Biochemist: The target is a DUF4288 domain-containing protein from Amycolatopsis.

Target sequence: MEWQYLYYAIMTTAFPRVEEPALVCRRWVDAQGVLHEEAFTDELAWEPSRELSDVEADGSAEIRPITEEAGLGFEAIQYARVHMFDPVDGKYEYFKLVELGRTVLAIRTWISPQGYNLEETHTSSGWRRSYVRSKLERDSMGGDLIPITQEEAEGL

Starting minibinder: STKEEALDLLEKLRQLLERREYNPGSGVARIANYQMARIIAALGVILNNYKDPELEERFQAYKKEYEAGQ

Co-folded model of the target and the binder:
């Protein structure tokens, strides 16, 4: 059974070009006649979305129908937007902070394609922006950073 | 350059804030909020590595405006 997605680009003032739109959405009607809409989100997945319908209803942004090829091409654009600062080779260095014999937290560090030296700490909700190295340099935080594996860091 | 990247993102953030205020509650305002969150994250990275007090002040002002509209 095949269905055909219809793809749409949504443009805003900040992202006015149809080739690099603010968002791409797709729409189809299933065998029961139910309308489905998805957007390619910053989770890098096609997810259920009301954005296309909302913009159609209020006329708040420009919408253009686009080809399937252009619509699927947005996946790379959104990927580049999401991973703008990620390491080019996908490699992170991982450390645990040990203070007075206790593991306090884990960080990962990397150099972005732009040359920025970046850091995140591991939390229950994922990797989040952190400033551990800066705090250690300023003596506003104590302890030592010990290299560890990704698996060890994510287990903390 | 790093400064030019920050200026471009700051201008985009300004434009999105203006669009949200002009059309509150609209579909474009919701899309603008999504875009602003990403731009704010990027500026946080860039300006943490490129120390420019004037750009940082503009960023914090825009970020505060974004948060007030949440």
């Amino acid at each position: 059974m095949e269905w055909q997605y219809l793809y749409y680009a949504i443009m805003t003032t900040a992202f006015p070009r149809v080739e690099e739109p603010a968002l791409v959405c797709r729409r189809w009607v299933d065998a029961q006649g139910v309308l489905h809409e998805e957007a390619f989100t910053d989770e890098l997945a096609w997810e259920p979305s009301r954005e296309l319908s909302d913009v159609e209803a209020d006329g708040s942004a420009e919408i253009r129908p686009i080809t399937e090829e252009a619509g699927l091409g947005f996946e790379a654009i959104q990927y580049a937007r999401v991973h703008m600062f990620d390491p080019v080779d996908g490699k992170y260095e991982y450390f645990k902070l040990v203070e007075l014999g206790r593991t306090v937290l884990a960080i990962r560090t990397w150099i972005s394609p732009q040359g920025y030296n970046l850091e995140e700490t591991h939390t229950s909700s994922g990797w989040r922006r952190s400033y551990v190295r800066s705090k250690l340099e300023r003596d506003s935080m104590g302890g030592d950073l010990i290299p560890i594996t990704q698996e060890e860091a994510e287990g903390l | 350059s790093t400064k030019e990247e920050a200026l471009d993102l700051l201008e985009k953030l300004r434009q999105l804030l203006e669009r949200r205020e002009y059309n509150p509650g609209s579909g474009v305002a919701r899309i603008a909020n999504y875009q602003m969150a990403r731009i704010i994250a990027a500026l946080g990275v860039i300006l943490n590595n490129y120390k420019d007090p004037e750009l940082e002040e503009r960023f914090q002002a825009y970020k505060k405006e974004y948060e007030a509209g949440q």

Structural biologist: All the structures and effects here are computational predictions, not measurements.

Biochemist: What is the expected affinity change for the binder mutation R38->K?

Structural biologist: None to speak of. Lysine keeps the positive charge at this position in helix 2. Neither version can be placed reliably on the target, so there are no contacts to compare. The starting design remains the baseline.

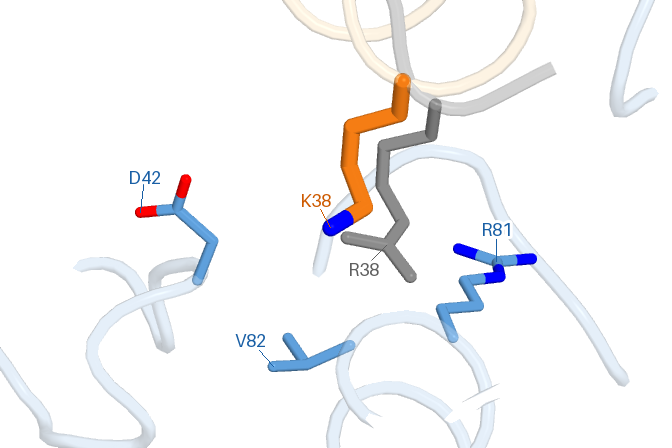
R38->K with target D42, R81 and V82, showing the old side chain in gray, the new one in orange and target residues in blue. Only one of the repeated predictions is pictured each time, with dashes for its possible hydrogen bonds; the text counts only contacts that most of the models share.

Biochemist: Is G27->P/R38->G/V45->K expected to keep, gain or lose binding?

Structural biologist: It is likely to lose binding. The placement is still uncertain, so contacts offer no explanation. All three mutations lie in helix 2, which glycine or proline might destabilize.

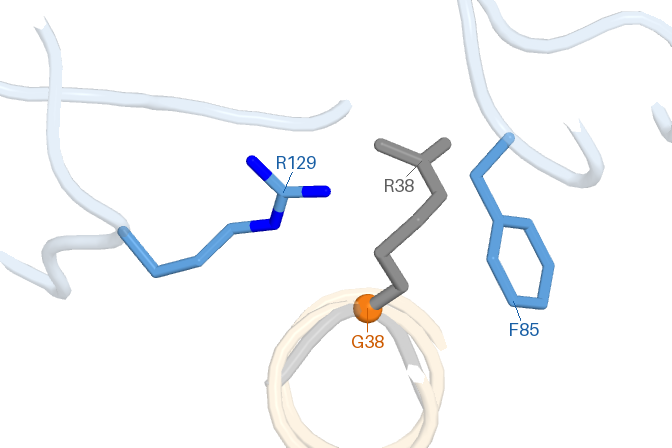
R38->G with target F85 and R129.

Biochemist: Would Q35->F be predicted to bind more weakly than the baseline, or more strongly?

Structural biologist: More weakly, most likely. A polar amide in helix 2 becomes a bulky aromatic ring, but without a dependable model of either complex I cannot say why that hurts.

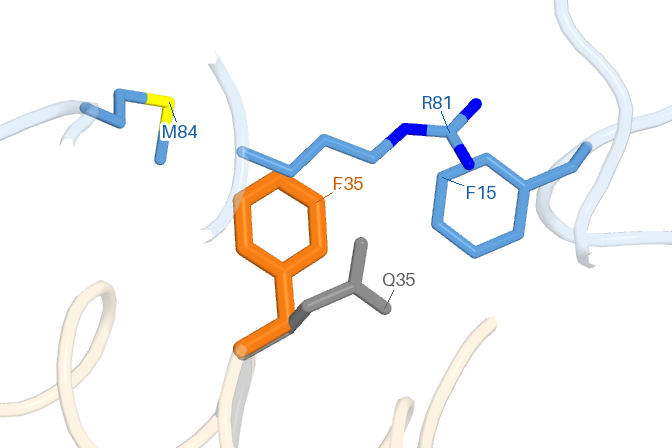
Q35->F with target F15, R81 and M84.

Biochemist: Where does Q35->I stand in predicted binding?

Structural biologist: Level with the baseline, which stays. This variant does settle into a defined position, with isoleucine against target F15 and R81. A hydrophobic side chain suits a phenylalanine neighbor, though it brings no clear advantage here.

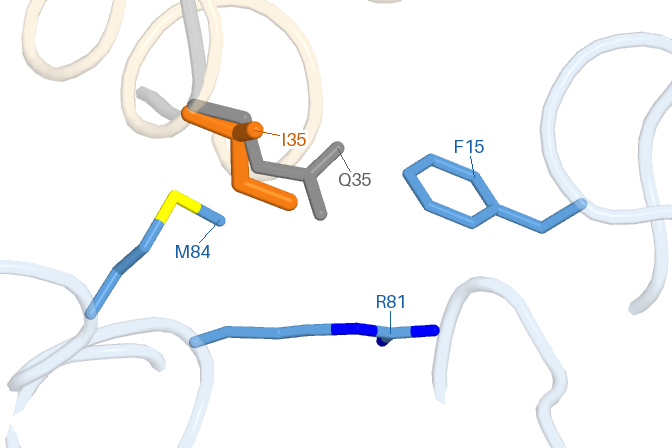
Q35->I with target F15, R81 and M84.

Biochemist: Good or bad for modelled binding: T2->P?

Structural biologist: Very good, by the prediction, and it becomes the baseline. With threonine the binder has no reliable placement; now it has one, with P2 resting against target Y116. Proline rings pack well on aromatic rings, and proline is comfortable at the start of a helix, as here in helix 1. Either property may contribute.

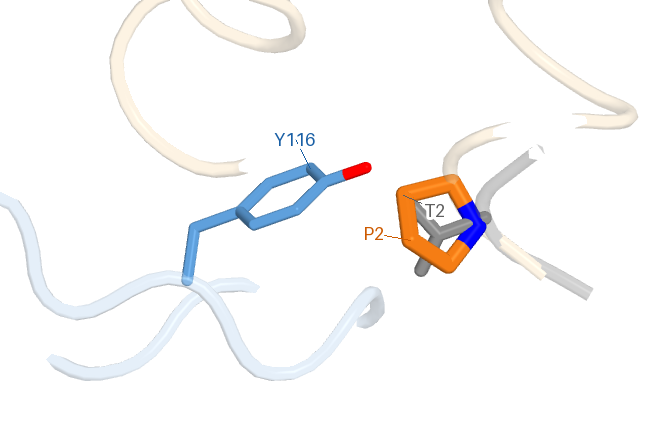
T2->P with target Y116.

Biochemist: What affinity change is expected from I31->Y?

Structural biologist: A large decrease. In the baseline, I31 on helix 2 nestles against target I10, L23 and E51. With tyrosine, the model no longer places the binder with confidence. I infer that this partly hydrophobic patch fits a compact aliphatic group and has little room for a phenol ring.

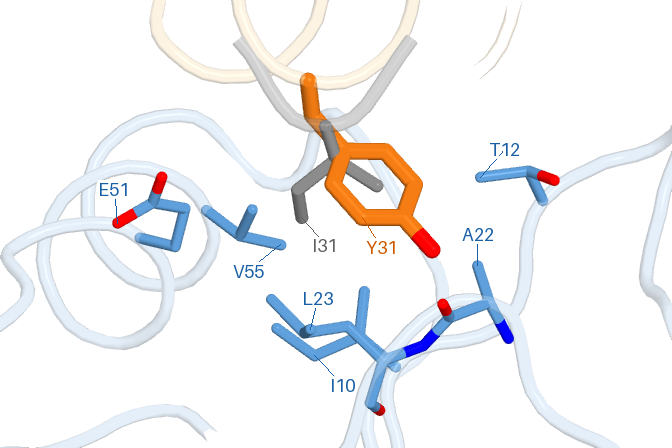
I31->Y with target I10, T12, A22, L23, E51 and V55.

Biochemist: Should we expect R19->Q to keep, gain or lose binding?

Structural biologist: It is predicted to gain a great deal, so Q19 joins P2 in the baseline. Arginine, on helix 1, only leans on target T13. Glutamine touches target T12 and T13 and hydrogen-bonds to both the backbone and side chain of T13, suggesting that a shorter, neutral amide fits this loop better.

Elsewhere, binder E5 meets target Y116, binder L16 meets target T12, and binder R38 trades a hydrogen bond to target Q78 for a salt bridge with target D42.

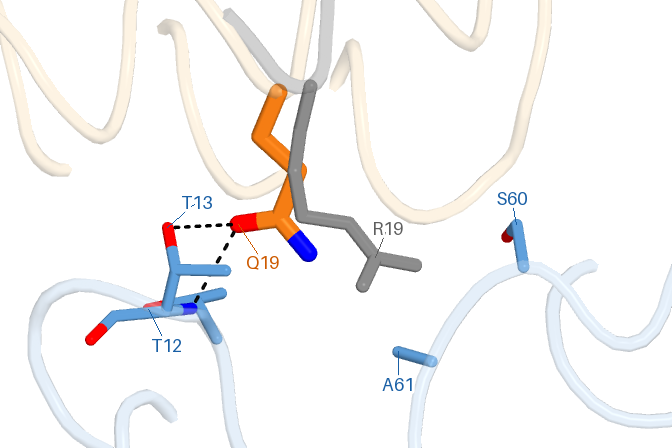
R19->Q with target T12, T13, S60 and A61.

Biochemist: Weaker or stronger in the predictions: G27->V/A42->M/I46->W?

Structural biologist: Much weaker, most likely. In the baseline, the backbone of G27 hydrogen-bonds to target D58, A42 sits against target F85, and I46 contacts target F85 and Y116. Enlarging all three helix 2 residues leaves no trustworthy placement. Crowding is plausible, but this step cannot single out a mutation.

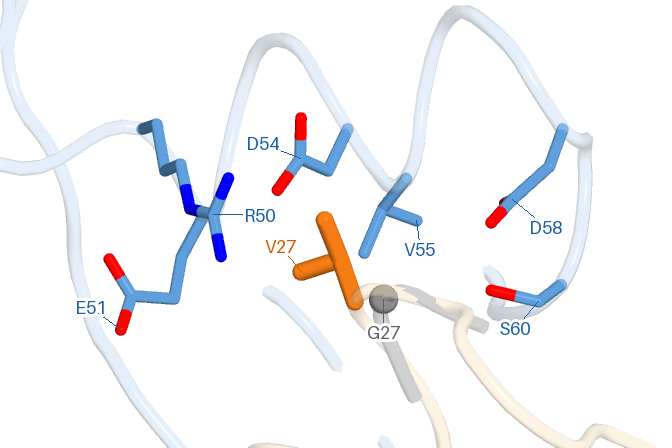
G27->V with target R50, E51, D54, V55, D58 and S60.

Biochemist: Where does Q19->E/Q35->V/R38->M stand against the baseline?

Structural biologist: Far behind in predicted binding, and the binder sits differently. E19 still hydrogen-bonds to the target loop, at T12 and the backbone of T13 and A14. V35 keeps target F15 but loses glutamine's hydrogen bond to target T12 and its contact with target A22. M38 lies on target M84 and F85, giving up the salt bridge to target D42. The lost polar links may help orient helix 2, though the effects cannot be separated.

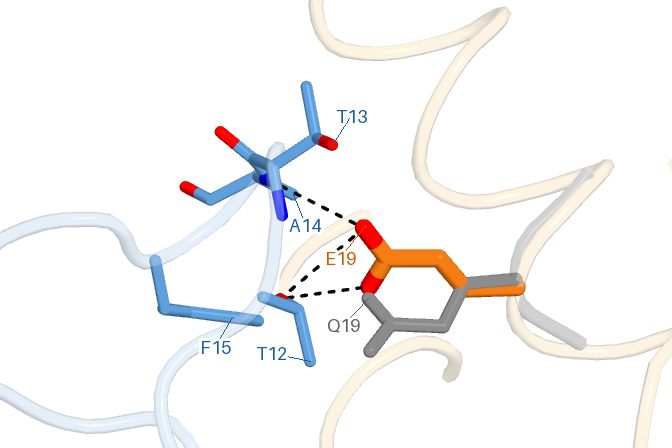
Q19->E with target T12, T13, A14 and F15.

Biochemist: Is V45->M good or bad for computed binding?

Structural biologist: Bad, in the model. V45 on helix 2 contacts target F85 and L118, and methionine keeps both while reaching target W110. Nearby, the backbone hydrogen bond to target R129 shifts from binder A41 to G44, and binder N49 loses its packing against target N117. The longer side chain may nudge its neighbors out of place, outweighing the added contact.

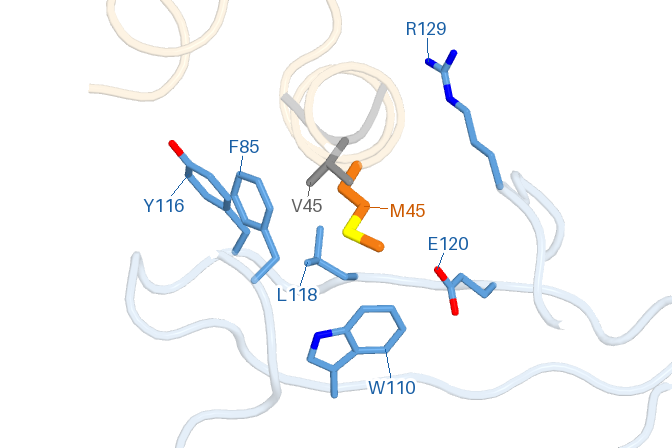
V45->M with target F85, W110, Y116, L118, E120 and R129.

Biochemist: How is affinity expected to change with V28->H?

Structural biologist: A steep predicted drop. Like valine, histidine lies against target S60 and A61 and bonds to S60 through its backbone. It even adds a hydrogen bond to that serine's backbone. However, binder I31 loses target L23, binder L16 loses target T12, and binder E5 loses target Y116. Perhaps fitting the ring at this end of helix 2 loosens the wider interface.

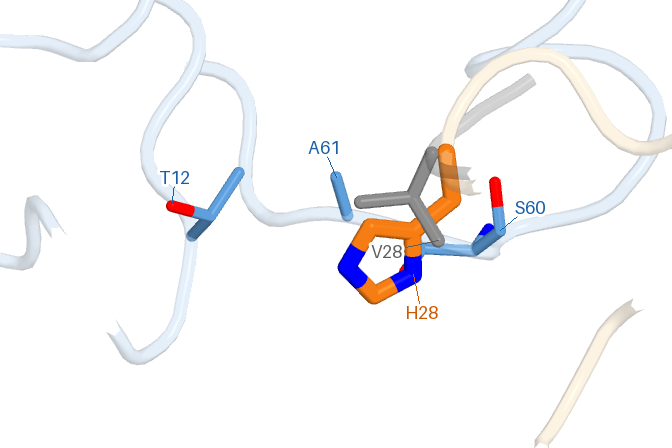
V28->H with target T12, S60 and A61.

Biochemist: Is V28->Y/Q35->N/A41->G predicted to keep, gain or lose binding?

Structural biologist: It is likely to lose a lot. Y28 touches target T12, S60 and A61 but lacks the backbone hydrogen bond to S60. The shorter N35 retains only target F15, and G41 drops alanine's backbone bond to target R129. Binder Q19 also loses its hydrogen bonds to target T13. Any of these losses could matter.

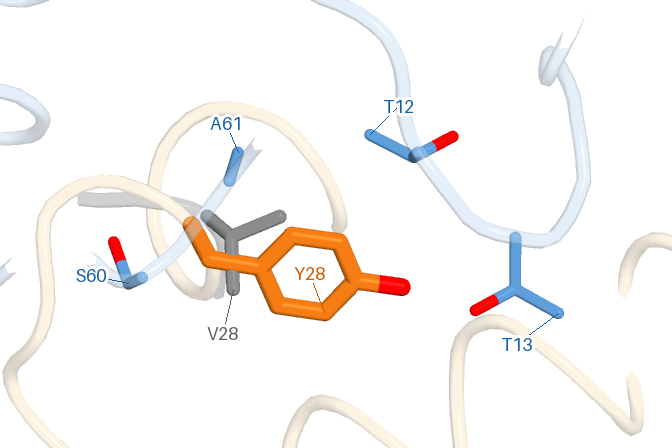
V28->Y with target T12, T13, S60 and A61.

Biochemist: Would you expect weaker or stronger binding from Q15->L?

Structural biologist: Probably neither; they come out roughly equal, and Q15 stays. Both residues contact target A14 from helix 1 and hydrogen-bond to target T13 through their own backbone, which may explain the tolerance. Leucine adds packing on that threonine, while binder E5 slips off target Y116.

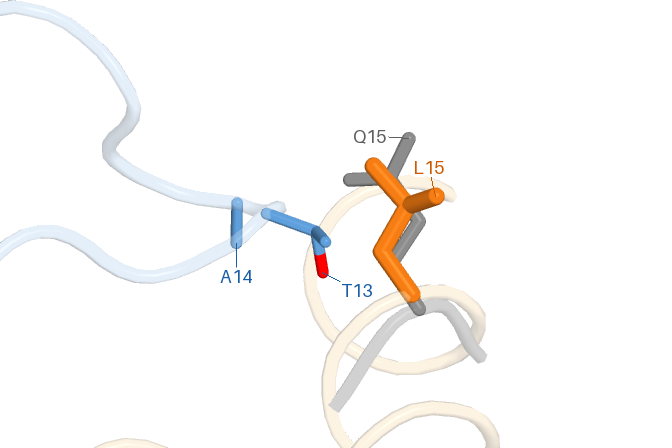
Q15->L with target T13 and A14.

Biochemist: Where do the predictions put V28->S/A42->I/N48->Q?

Structural biologist: Far behind the baseline. S28 adds hydrogen bonds to target S60 but loses target A61. I42 reaches target M84 as well as F85, and Q48 touches target Y131 just as asparagine does. Meanwhile, helix 1 loses contacts, including the bond from Q19 to the target T13 backbone. Local additions on helix 2 may come at the expense of the overall fit.

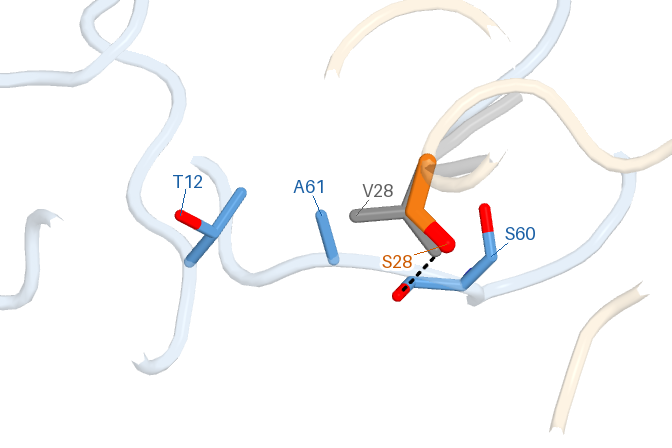
V28->S with target T12, S60 and A61.

Biochemist: Good or bad for predicted binding: G27->W/A41->Y/N48->Y?

Structural biologist: Very bad, as modelled. W27 covers target E51, D54 and V55, but glycine's backbone bond to target D58 is gone. Y41 keeps its backbone bond to target R129 and adds a hydrogen bond to target E120, while Y48 touches target S134 alongside Y131. Yet binder E5, K12 and L16 all lose packing, so these large rings may prop helix 1 away from the target.

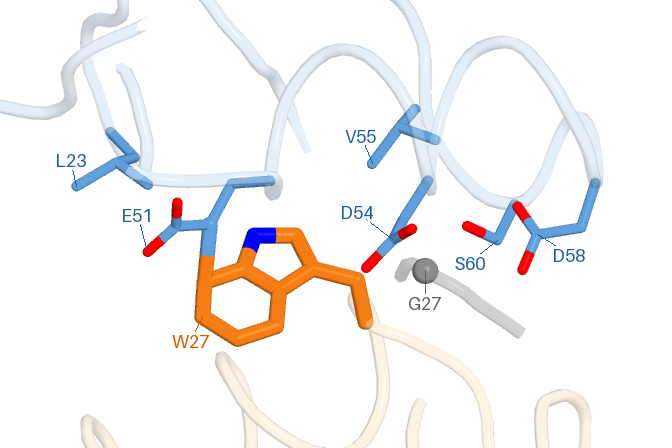
G27->W with target L23, E51, D54, V55, D58 and S60.

Biochemist: What is the expected affinity change for P2->F/K12->M/N49->V?

Structural biologist: A large decrease, with no reliable placement. In the baseline, P2 rests on target Y116 and K12 on target A14 and F15. N49, on helix 2, contacts target Y116 and N117 and hydrogen-bonds to the latter's backbone. A valine side chain cannot make that bond, and removing the helpful proline may also hurt, but their shares are unknown.

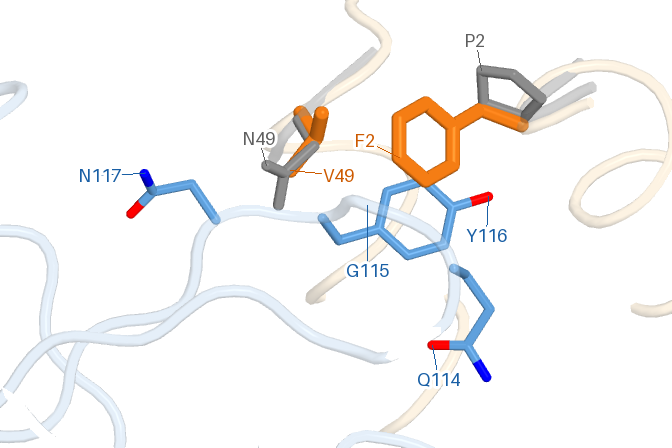
N49->V and P2->F with target Q114, G115, Y116 and N117.

Biochemist: Is L16->S/Y34->R/A41->D expected to keep, gain or lose binding?

Structural biologist: It is likely to gain binding, and all three mutations enter the baseline. On helix 2, Y34 only grazes target E51, whereas R34 forms a salt bridge with it. D41 replaces alanine's backbone bond to target R129 with a salt bridge. On helix 1, S16 gives up leucine's packing against target T12 and A14, just brushing the latter. Binder R30 also meets target D54, and binder Q35 moves its hydrogen bond from target T12 to the target A22 backbone. Charge pairing is a plausible explanation, but no mutation here is tested alone.

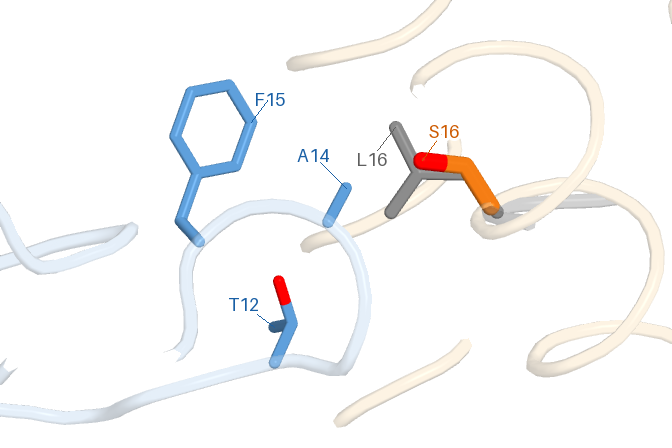
L16->S with target T12, A14 and F15.

Biochemist: Which design ranks highest overall?

Structural biologist: The one carrying T2->P/L16->S/R19->Q/Y34->R/A41->D. It is predicted to bind far better than the start, with a confidently modelled interface.

Its sequence: SPKEEALDLLEKLRQSLEQREYNPGSGVARIANRQMARIIDALGVILNNYKDPELEERFQAYKKEYEAGQ

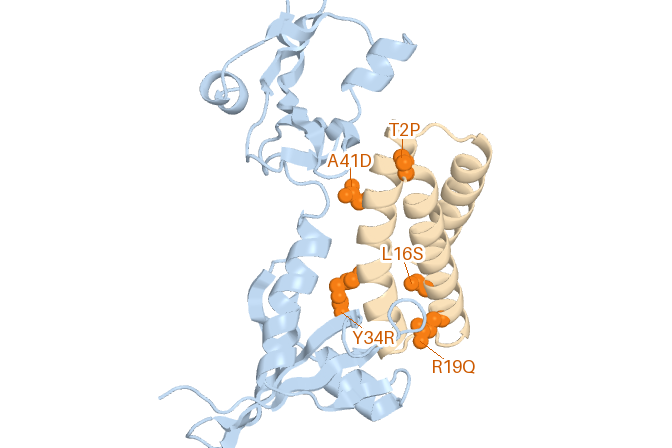
The whole final complex, with the target pale blue, the binder pale orange and side chains that differ from the start as orange spheres.

Biochemist: So what does this target want from a binder?

Structural biologist: On helix 1, the predictions favor proline at position 2 against target Y116 and a neutral amide at 19 to hydrogen-bond with target T13. Each is supported by a single mutation.

Along helix 2, they favor compact hydrophobic residues: V28 against target S60 and A61, I31 against target I10 and L23, and A42, V45 and I46 around target F85. They also appear to favor complementary charges, with binder R30, R34 and R38 facing target D54, E51 and D42, and binder D41 facing target R129. Binder G27, Q35 and N49 add hydrogen bonds. Support for those charges and bonds comes mainly from modelled contacts and combined mutations, so it is less direct.

The predictions chiefly discourage extra bulk on helix 2. Larger residues at 28, 31 and 45 each fare worse alone, as do the combinations that enlarge 27 or 42. An added contact is best judged by whether both helices keep their fit against the target.